# Nanobody replacements against a DUF1257 domain-containing protein

The target was a DUF1257 domain-containing protein from a Deltaproteobacteria bacterium.

Target sequence: MSKIVTIQTEFRDGVVLKDTLESLGYRVEEEGENALSARKGRATLLTFRRRSSGTFETLVDIERSHNDTLDEIKQRYAMLKILEETEKAGFSCVKQEVDGERNLKLVVRKWQAA

Starting nanobody, numbered sequentially along the chain: QVQLQESGGGLVQAGDSLRLSCTTSGSVSSIYRTGWFRQAPGEEREFGASITRISITRYADSVKGRFTISRDNAKNTVYLQMNSLKAEDTAVYYCAAVTGYVALRLEDVDYWGQGTQVTVSS

Modelled complex:
Amino acid sequence: MSKIVTIQTEFRDGVVLKDTLESLGYRVEEEGENALSARKGRATLLTFRRRSSGTFETLVDIERSHNDTLDEIKQRYAMLKILEETEKAGFSCVKQEVDGERNLKLVVRKWQAA
Amino acid sequence: QVQLQESGGGLVQAGDSLRLSCTTSGSVSSIYRTGWFRQAPGEEREFGASITRISITRYADSVKGRFTISRDNAKNTVYLQMNSLKAEDTAVYYCAAVTGYVALRLEDVDYWGQGTQVTVSS
Repeated sequence: MSKIVTIQTEFRDGVVLKDTLESLGYRVEEEGENALSARKGRATLLTFRRRSSGTFETLVDIERSHNDTLDEIKQRYAMLKILEETEKAGFSCVKQEVDGERNLKLVVRKWQAA
Repeated sequence: QVQLQESGGGLVQAGDSLRLSCTTSGSVSSIYRTGWFRQAPGEEREFGASITRISITRYADSVKGRFTISRDNAKNTVYLQMNSLKAEDTAVYYCAAVTGYVALRLEDVDYWGQGTQVTVSS
């Protein structure tokens, strides 16, 4: 029997969660509005299910997953939520770069055509 | 390795509607933002509209209210619905995409389609 661990997350936005996973190279399959599965390569599988509170929990087979994978997902999700909110407020990203620790940094400013 | 293929251009009358499609193939997961530029004869390519993978849209002032950009993620296709067409909308319409999160600006486009002609006669 595989060892399945349930980990609580603060993810509420399933659309952004899907985009997060896809941007990190996962193939994502949705099961309605309340569940996602994400695969990367042959061994990595993550399952996300929405709780009644509205946040997702992740079901992880600890024999098939890395500990720091979820941290990378959390970081990208947070960045994409910020990008979404800044674009809704009328800003757009004008520059992006990866620093020496592989962090993605975005510069935003008020959007103007041209 | 991303390829963009436009379709749906043609000759229409002023006041008509037309829908353009842009289908993305290849490394589609690398594309966050897709959109449309247009180029009238003798002019520079000008931004028309853009859409993100999470459906945030932007429009040039010249088309706002008349054009609608949308997407169908299952088909990797972005649409430009053009209503109330005017003679000044006559141009070659190019699908464009960027691989990062930067805005869709002419100098930042990573991938272009081949273009599709839209001609609006009076």

All structures and binding outcomes here were predictions, with no experimental measurements behind them.

## CDR1 and CDR2 at target Glu22 and Glu87

For predicted binding, p.Ser29Tyr with p.Tyr59His was beneficial. In CDR1, Ser29 had only grazed target Glu22, whereas the larger tyrosine packed against it. CDR2 position 59 remained marginal to target Trp111, and neighbouring Arg58 gained a salt bridge to target Glu87. The added packing plausibly helped, though neither replacement was isolated. This mutant became the reference.

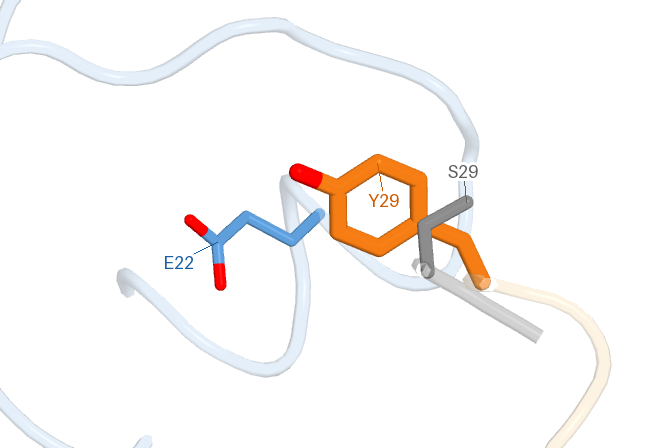
The p.Ser29Tyr site beside target Glu22, with the old side chain gray, the new one orange and target residues blue. Only one of the repeated predictions is pictured each time, with dashes for its possible hydrogen bonds; only those that persist from model to model count as bonds in the text.

The next mutant combined p.Tyr29Phe and p.Arg58Ser. The computed verdict was a large loss, with no reliable binding pose. Arg58 had formed a salt bridge with target Glu87, hydrogen-bonded to Ser92 and the backbone of Glu87 and Phe91, and packed on Trp111. Serine, short and uncharged, seemed unlikely to cover that network.

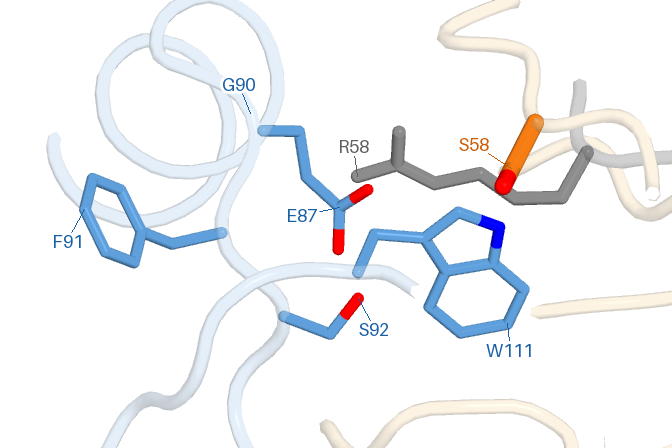
The p.Arg58Ser site with target Glu87, Phe91, Ser92 and Trp111.

The p.Arg58His and p.His59Tyr mutant was predicted to bind far less strongly and could not be placed confidently. Position 59 merely reverted to its starting residue, so suspicion fell on histidine at 58, which lacked arginine's reach and dependable charge.

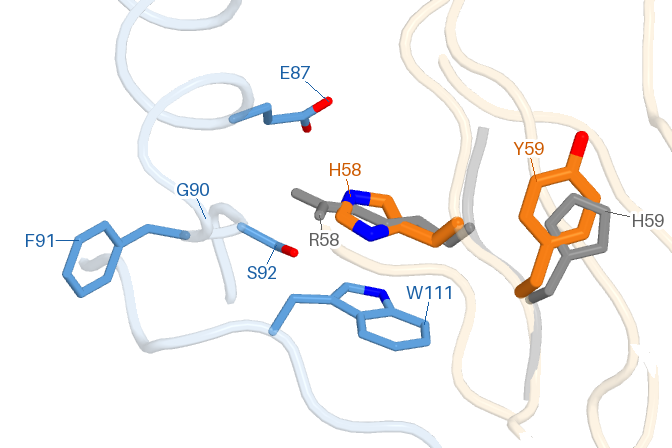
The p.Arg58His and p.His59Tyr sites with target Glu87, Ser92 and Trp111.

In the model, p.Arg33Tyr was highly beneficial. This CDR1 position traded a salt bridge with target Glu87 for a hydrogen bond and packing against the same residue. With Arg58 already supplying a positive charge, a ring covering the glutamate may have been more useful than a second arginine. Binder Tyr29 also gained a hydrogen bond to target Glu22, although Arg58 lost its bond to target Ser92. This mutant became the reference.

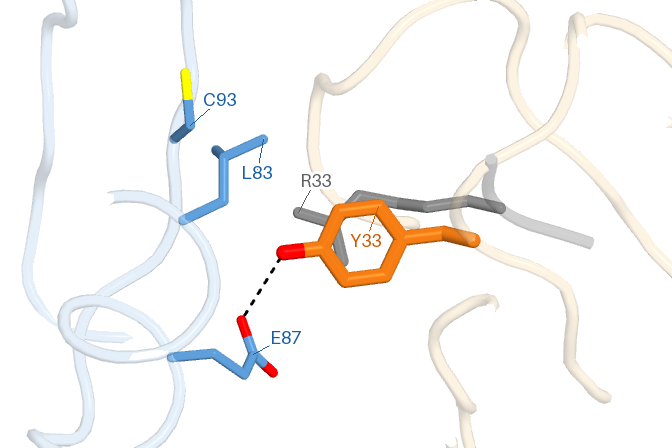
The p.Arg33Tyr site with target Leu83, Glu87 and Cys93.

Pairing p.Tyr32Gly with p.Arg58Glu gave a large predicted loss and no dependable pose. Glycine removed the CDR1 ring that had lain on target Leu80 and Leu83, while glutamate would have brought a negative charge near target Glu87. Either could have been responsible.

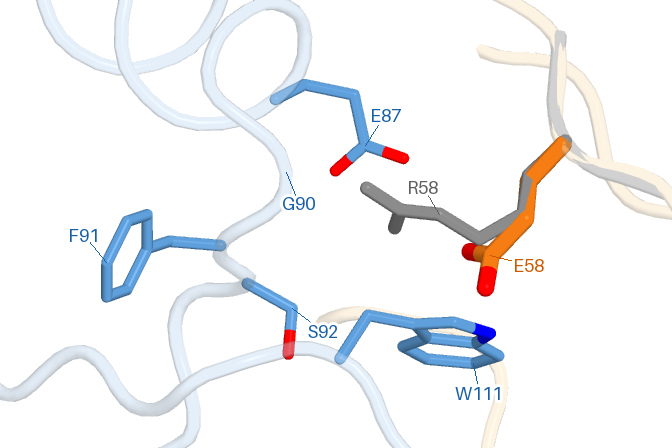
The p.Arg58Glu mutant laid onto the earlier design's pose, with target Glu87, Ser92 and Trp111.

## CDR2 and CDR3 along the target's helices and strands

The p.Ile54Leu and p.Ala103Met mutant was expected to bind more strongly. In CDR2, leucine kept the contacts with target Asp19 and Glu84, exchanged Val15 for Val16 and added Leu80. In CDR3, methionine preserved the backbone hydrogen bond to target Cys93 and added packing on Ser92, Cys93, Val94 and Trp111. Binder Arg58 also regained its bond to target Ser92. Fuller hydrophobic packing was a likely explanation, but the credit could not be divided. Both replacements entered the reference.

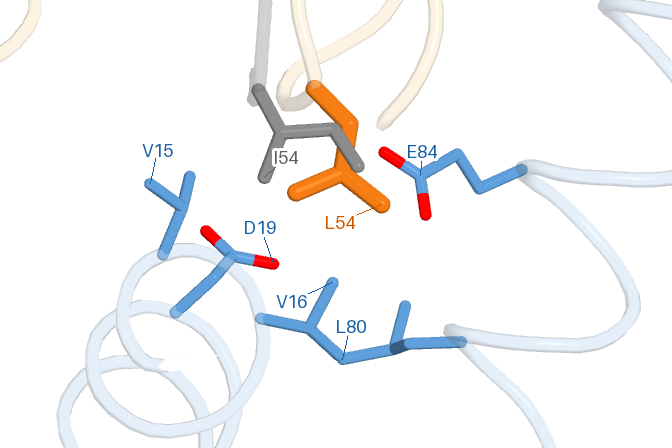
The p.Ile54Leu site with target Val15, Val16, Asp19, Leu80 and Glu84.

For modelled binding, p.Arg53Gln with p.Arg58Pro was severely detrimental. At CDR2 position 53, a salt bridge with target Asp19 gave way to a hydrogen bond to its backbone and packing on Ser23. Pro58 only brushed target Ser92, leaving none of the arginine's network. Losing two charge pairs on this acidic surface probably outweighed the new contacts.

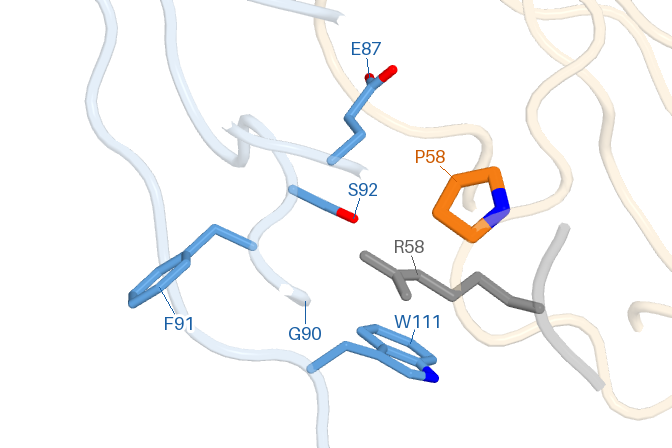
The p.Arg58Pro site with target Glu87, Phe91, Ser92 and Trp111.

For p.Ile56Arg with p.Arg58Gln, the computed verdict was a loss. In CDR2, Arg56 packed on target Glu87 and Lys88 as isoleucine had, without forming a salt bridge. Gln58 hydrogen-bonded to target Ser92 and Trp111 but lost Glu87 and the backbone bonds. Moving the positive charge along the loop apparently did not substitute for having it at 58.

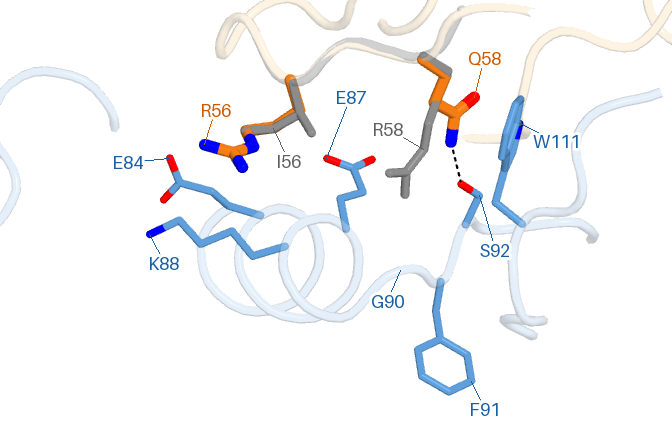
The p.Ile56Arg and p.Arg58Gln sites with target Glu87, Lys88, Ser92 and Trp111.

The p.Arg105Phe mutant was predicted to bind much less strongly. Both side chains packed on target Val94 from CDR3, but phenylalanine could not donate arginine's hydrogen bond to that residue's backbone. Farther away, binder Tyr29 lost its bond to target Glu22, suggesting that the effect spread across the interface.

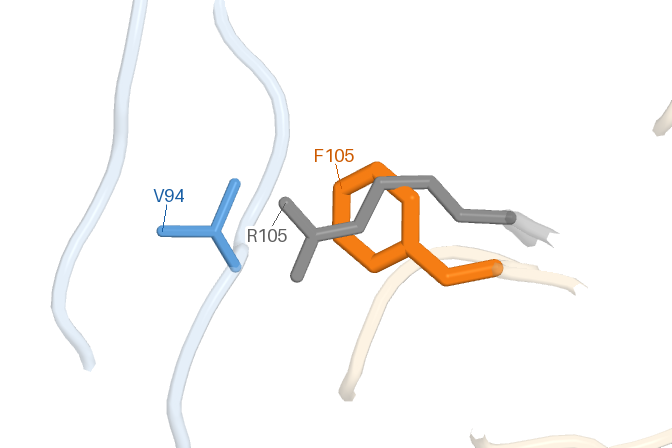
The p.Arg105Phe site beside target Val94.

## The loops around target Glu22, Glu87 and Gln96

Together, p.Tyr29Phe and p.Thr52Glu were very detrimental to predicted binding, leaving no credible pose. Phenylalanine removed the hydroxyl that had bonded to target Glu22. In CDR2, Thr52 had rested against target Glu87, where a longer, negative side chain could have caused both crowding and repulsion.

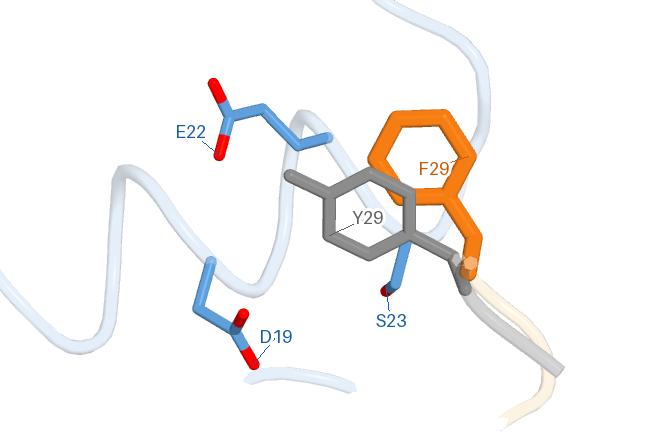
The p.Tyr29Phe mutant laid onto the earlier design's pose, with target Asp19, Glu22 and Ser23.

The combination of p.Tyr33Arg and p.His59Phe came out as a predicted loss. Arg33 recovered its salt bridge, but packing on target Glu87 disappeared at binder positions 33, 52 and 58. Phe59 made only glancing contact with target Trp111 and Ala113. The result agreed with the earlier preference for tyrosine at 33.

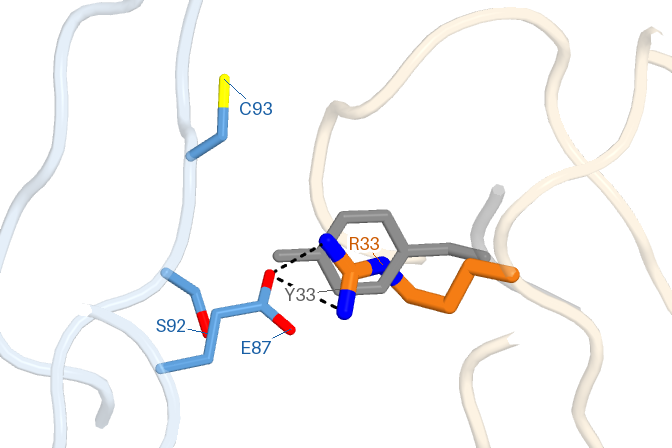
The p.Tyr33Arg site with target Glu87, Ser92 and Cys93.

On its own, p.Tyr29Phe was expected to bind about as strongly as the reference, which kept tyrosine. The ring still packed on target Glu22 and Ser23, so the lost hydrogen bond seemed dispensable. This pointed to p.Thr52Glu, and less directly p.Arg58Ser, as the damaging partners in the earlier pairs.

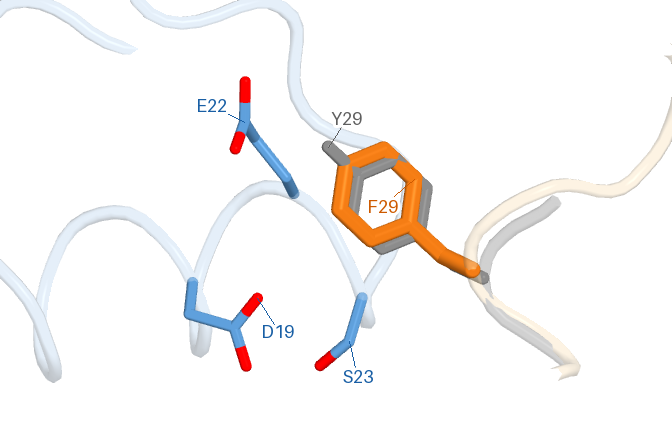
The p.Tyr29Phe site with target Asp19, Glu22 and Ser23.

For computed binding, p.Gly100Phe was strongly detrimental. This CDR3 position scarcely met target Gln96 with either residue, so its own contacts did not explain the result. Binder Leu54 lost target Val16 and Leu80, while Tyr101 gained Leu80 and Gln96 packing. Glycine may have allowed a loop shape that phenylalanine disturbed.

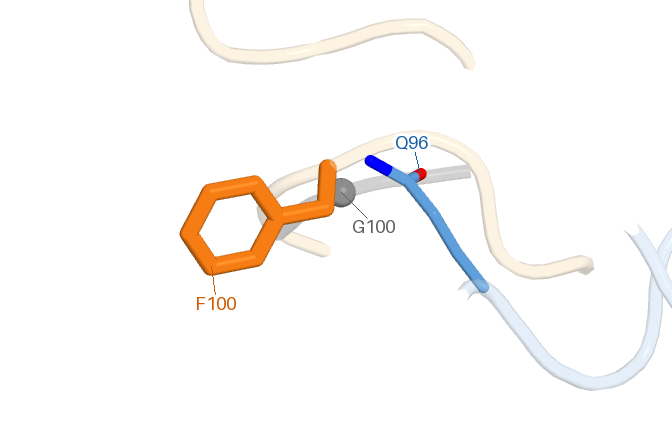
The p.Gly100Phe site beside target Gln96.

With p.Thr52His and p.Arg58Ser, the predicted verdict was a large loss, and the pose was unresolved. Both original residues had contacted target Glu87. Histidine added bulk there while serine removed the charge partner, and their effects could not be separated.

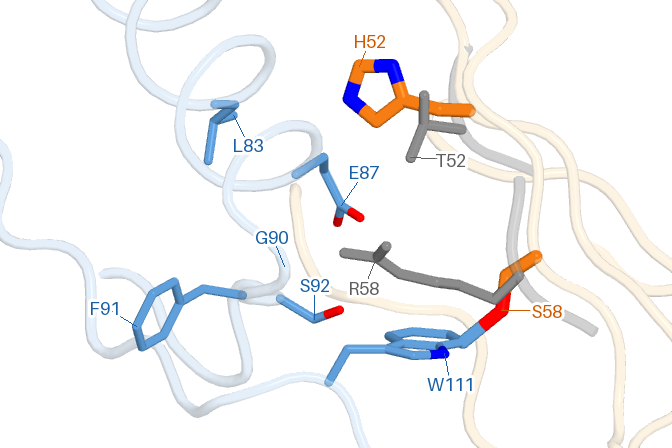
The p.Thr52His and p.Arg58Ser sites with target Leu83, Glu87, Ser92 and Trp111.

The single p.Arg58Gln mutant was modelled as binding less strongly. Glutamine retained the hydrogen bond to target Ser92 and packing on Trp111, but not the salt bridge or backbone bonds. Binder Tyr33 and Thr52 also stopped packing on target Glu87. This isolated the value of Arg58 and suggested that a long polar substitute could do only part of its job.

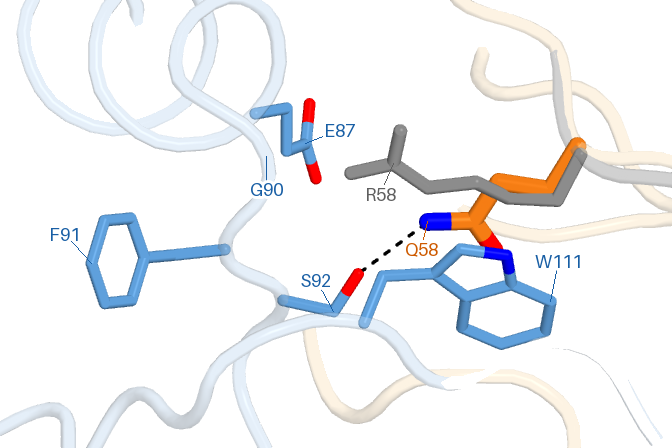
The p.Arg58Gln site with target Glu87, Phe91, Ser92 and Trp111.

## Target Asp19 and the strand around Val94

In the prediction, p.Tyr29Thr with p.Tyr32Arg was highly detrimental. Thr29 still touched target Glu22 but lost the hydrogen bond and the Ser23 contact. Arg32 formed a salt bridge with target Asp19 in place of tyrosine's packing on Leu83, and binder Leu54 lost target Asp19 and Leu80. The new charge pair apparently could not compensate for the lost packing.

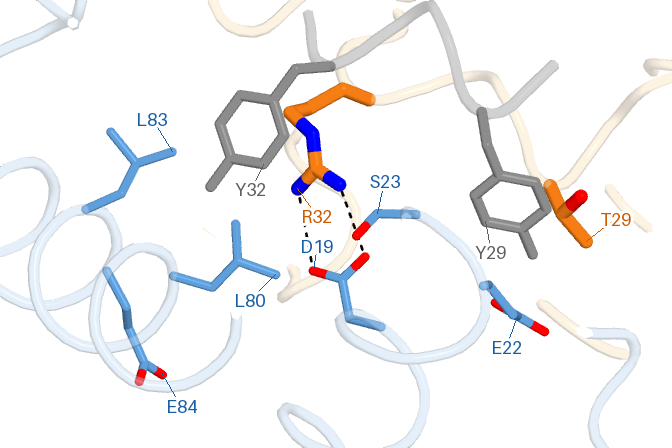
The p.Tyr29Thr and p.Tyr32Arg sites with target Asp19, Glu22, Ser23 and Leu83.

For p.Arg53His with p.Arg105Phe, the computed result was a large loss without a trustworthy pose. Histidine was unlikely to maintain the salt bridge to target Asp19. However, p.Arg105Phe had been very costly alone, so this mutant said little about position 53.

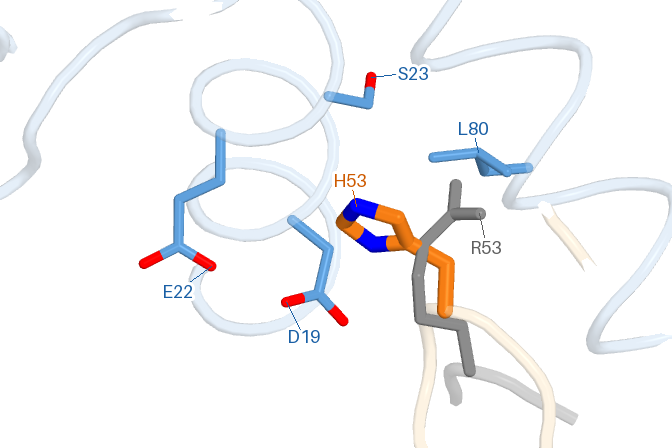
The p.Arg53His site with target Asp19, Glu22, Ser23 and Leu80.

The p.Val102Arg mutant was predicted to bind about as strongly as the reference and was not adopted. In CDR3, valine had packed on target Val94, Lys95 and Gln96, while arginine kept only Val94. Binder Tyr33 gained a hydrogen bond to the backbone of target Cys93, which may have offset the lost contacts.

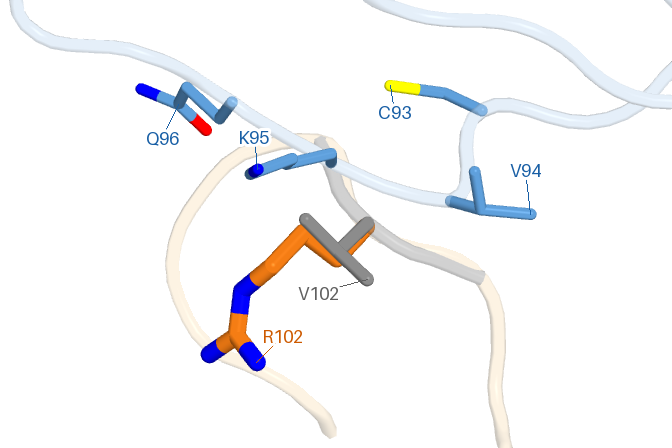
The p.Val102Arg site with target Cys93, Val94, Lys95 and Gln96.

## The final interface

The best design carried p.Ser29Tyr, p.Arg33Tyr, p.Ile54Leu, p.Tyr59His and p.Ala103Met. It had a confidently modelled interface and was predicted to bind far better than the starting nanobody.

Final sequence: QVQLQESGGGLVQAGDSLRLSCTTSGSVYSIYYTGWFRQAPGEEREFGASITRLSITRHADSVKGRFTISRDNAKNTVYLQMNSLKAEDTAVYYCAAVTGYVMLRLEDVDYWGQGTQVTVSS

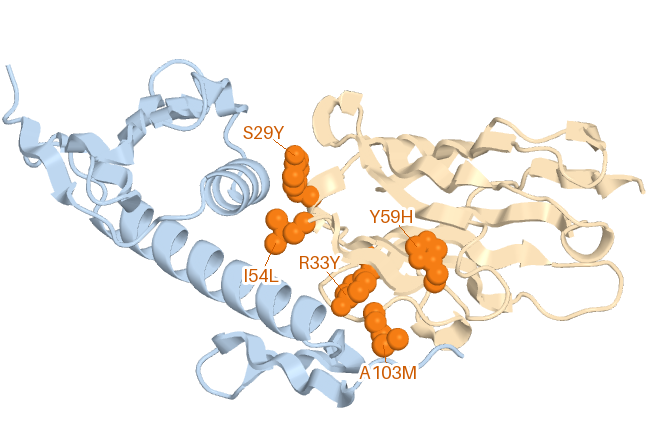
The final complex, with the target pale blue, the binder pale orange and side chains that differ from the start as orange spheres.

The predictions favored surrounding target Glu87 with complementary binder side chains: Arg58 for charge and hydrogen bonds, Tyr33 for packing and a hydrogen bond, and compact Thr52 alongside. At the target's other helical contacts, they favored an aromatic ring at binder position 29 against Glu22 and Ser23, Tyr32 on Leu83, Arg53 opposite Asp19, and Leu54 between Val16 and Leu80. The evidence for positions 32, 52, 53 and 54 came only from paired replacements.

Along the target strand, the favored binder had hydrophobic Met103, also tested only in a pair, and Arg105 bonding to the backbone of target Val94. Binder Phe47 on target Trp111 and Tyr101 on target Met79 and Leu83 contributed contacts but were never varied, while position 102 tolerated arginine.

The predictions argued against replacing Arg58, putting phenylalanine at binder position 100 or 105, placing acidic side chains near target Glu87, and giving up aromatic packing merely to gain a salt bridge.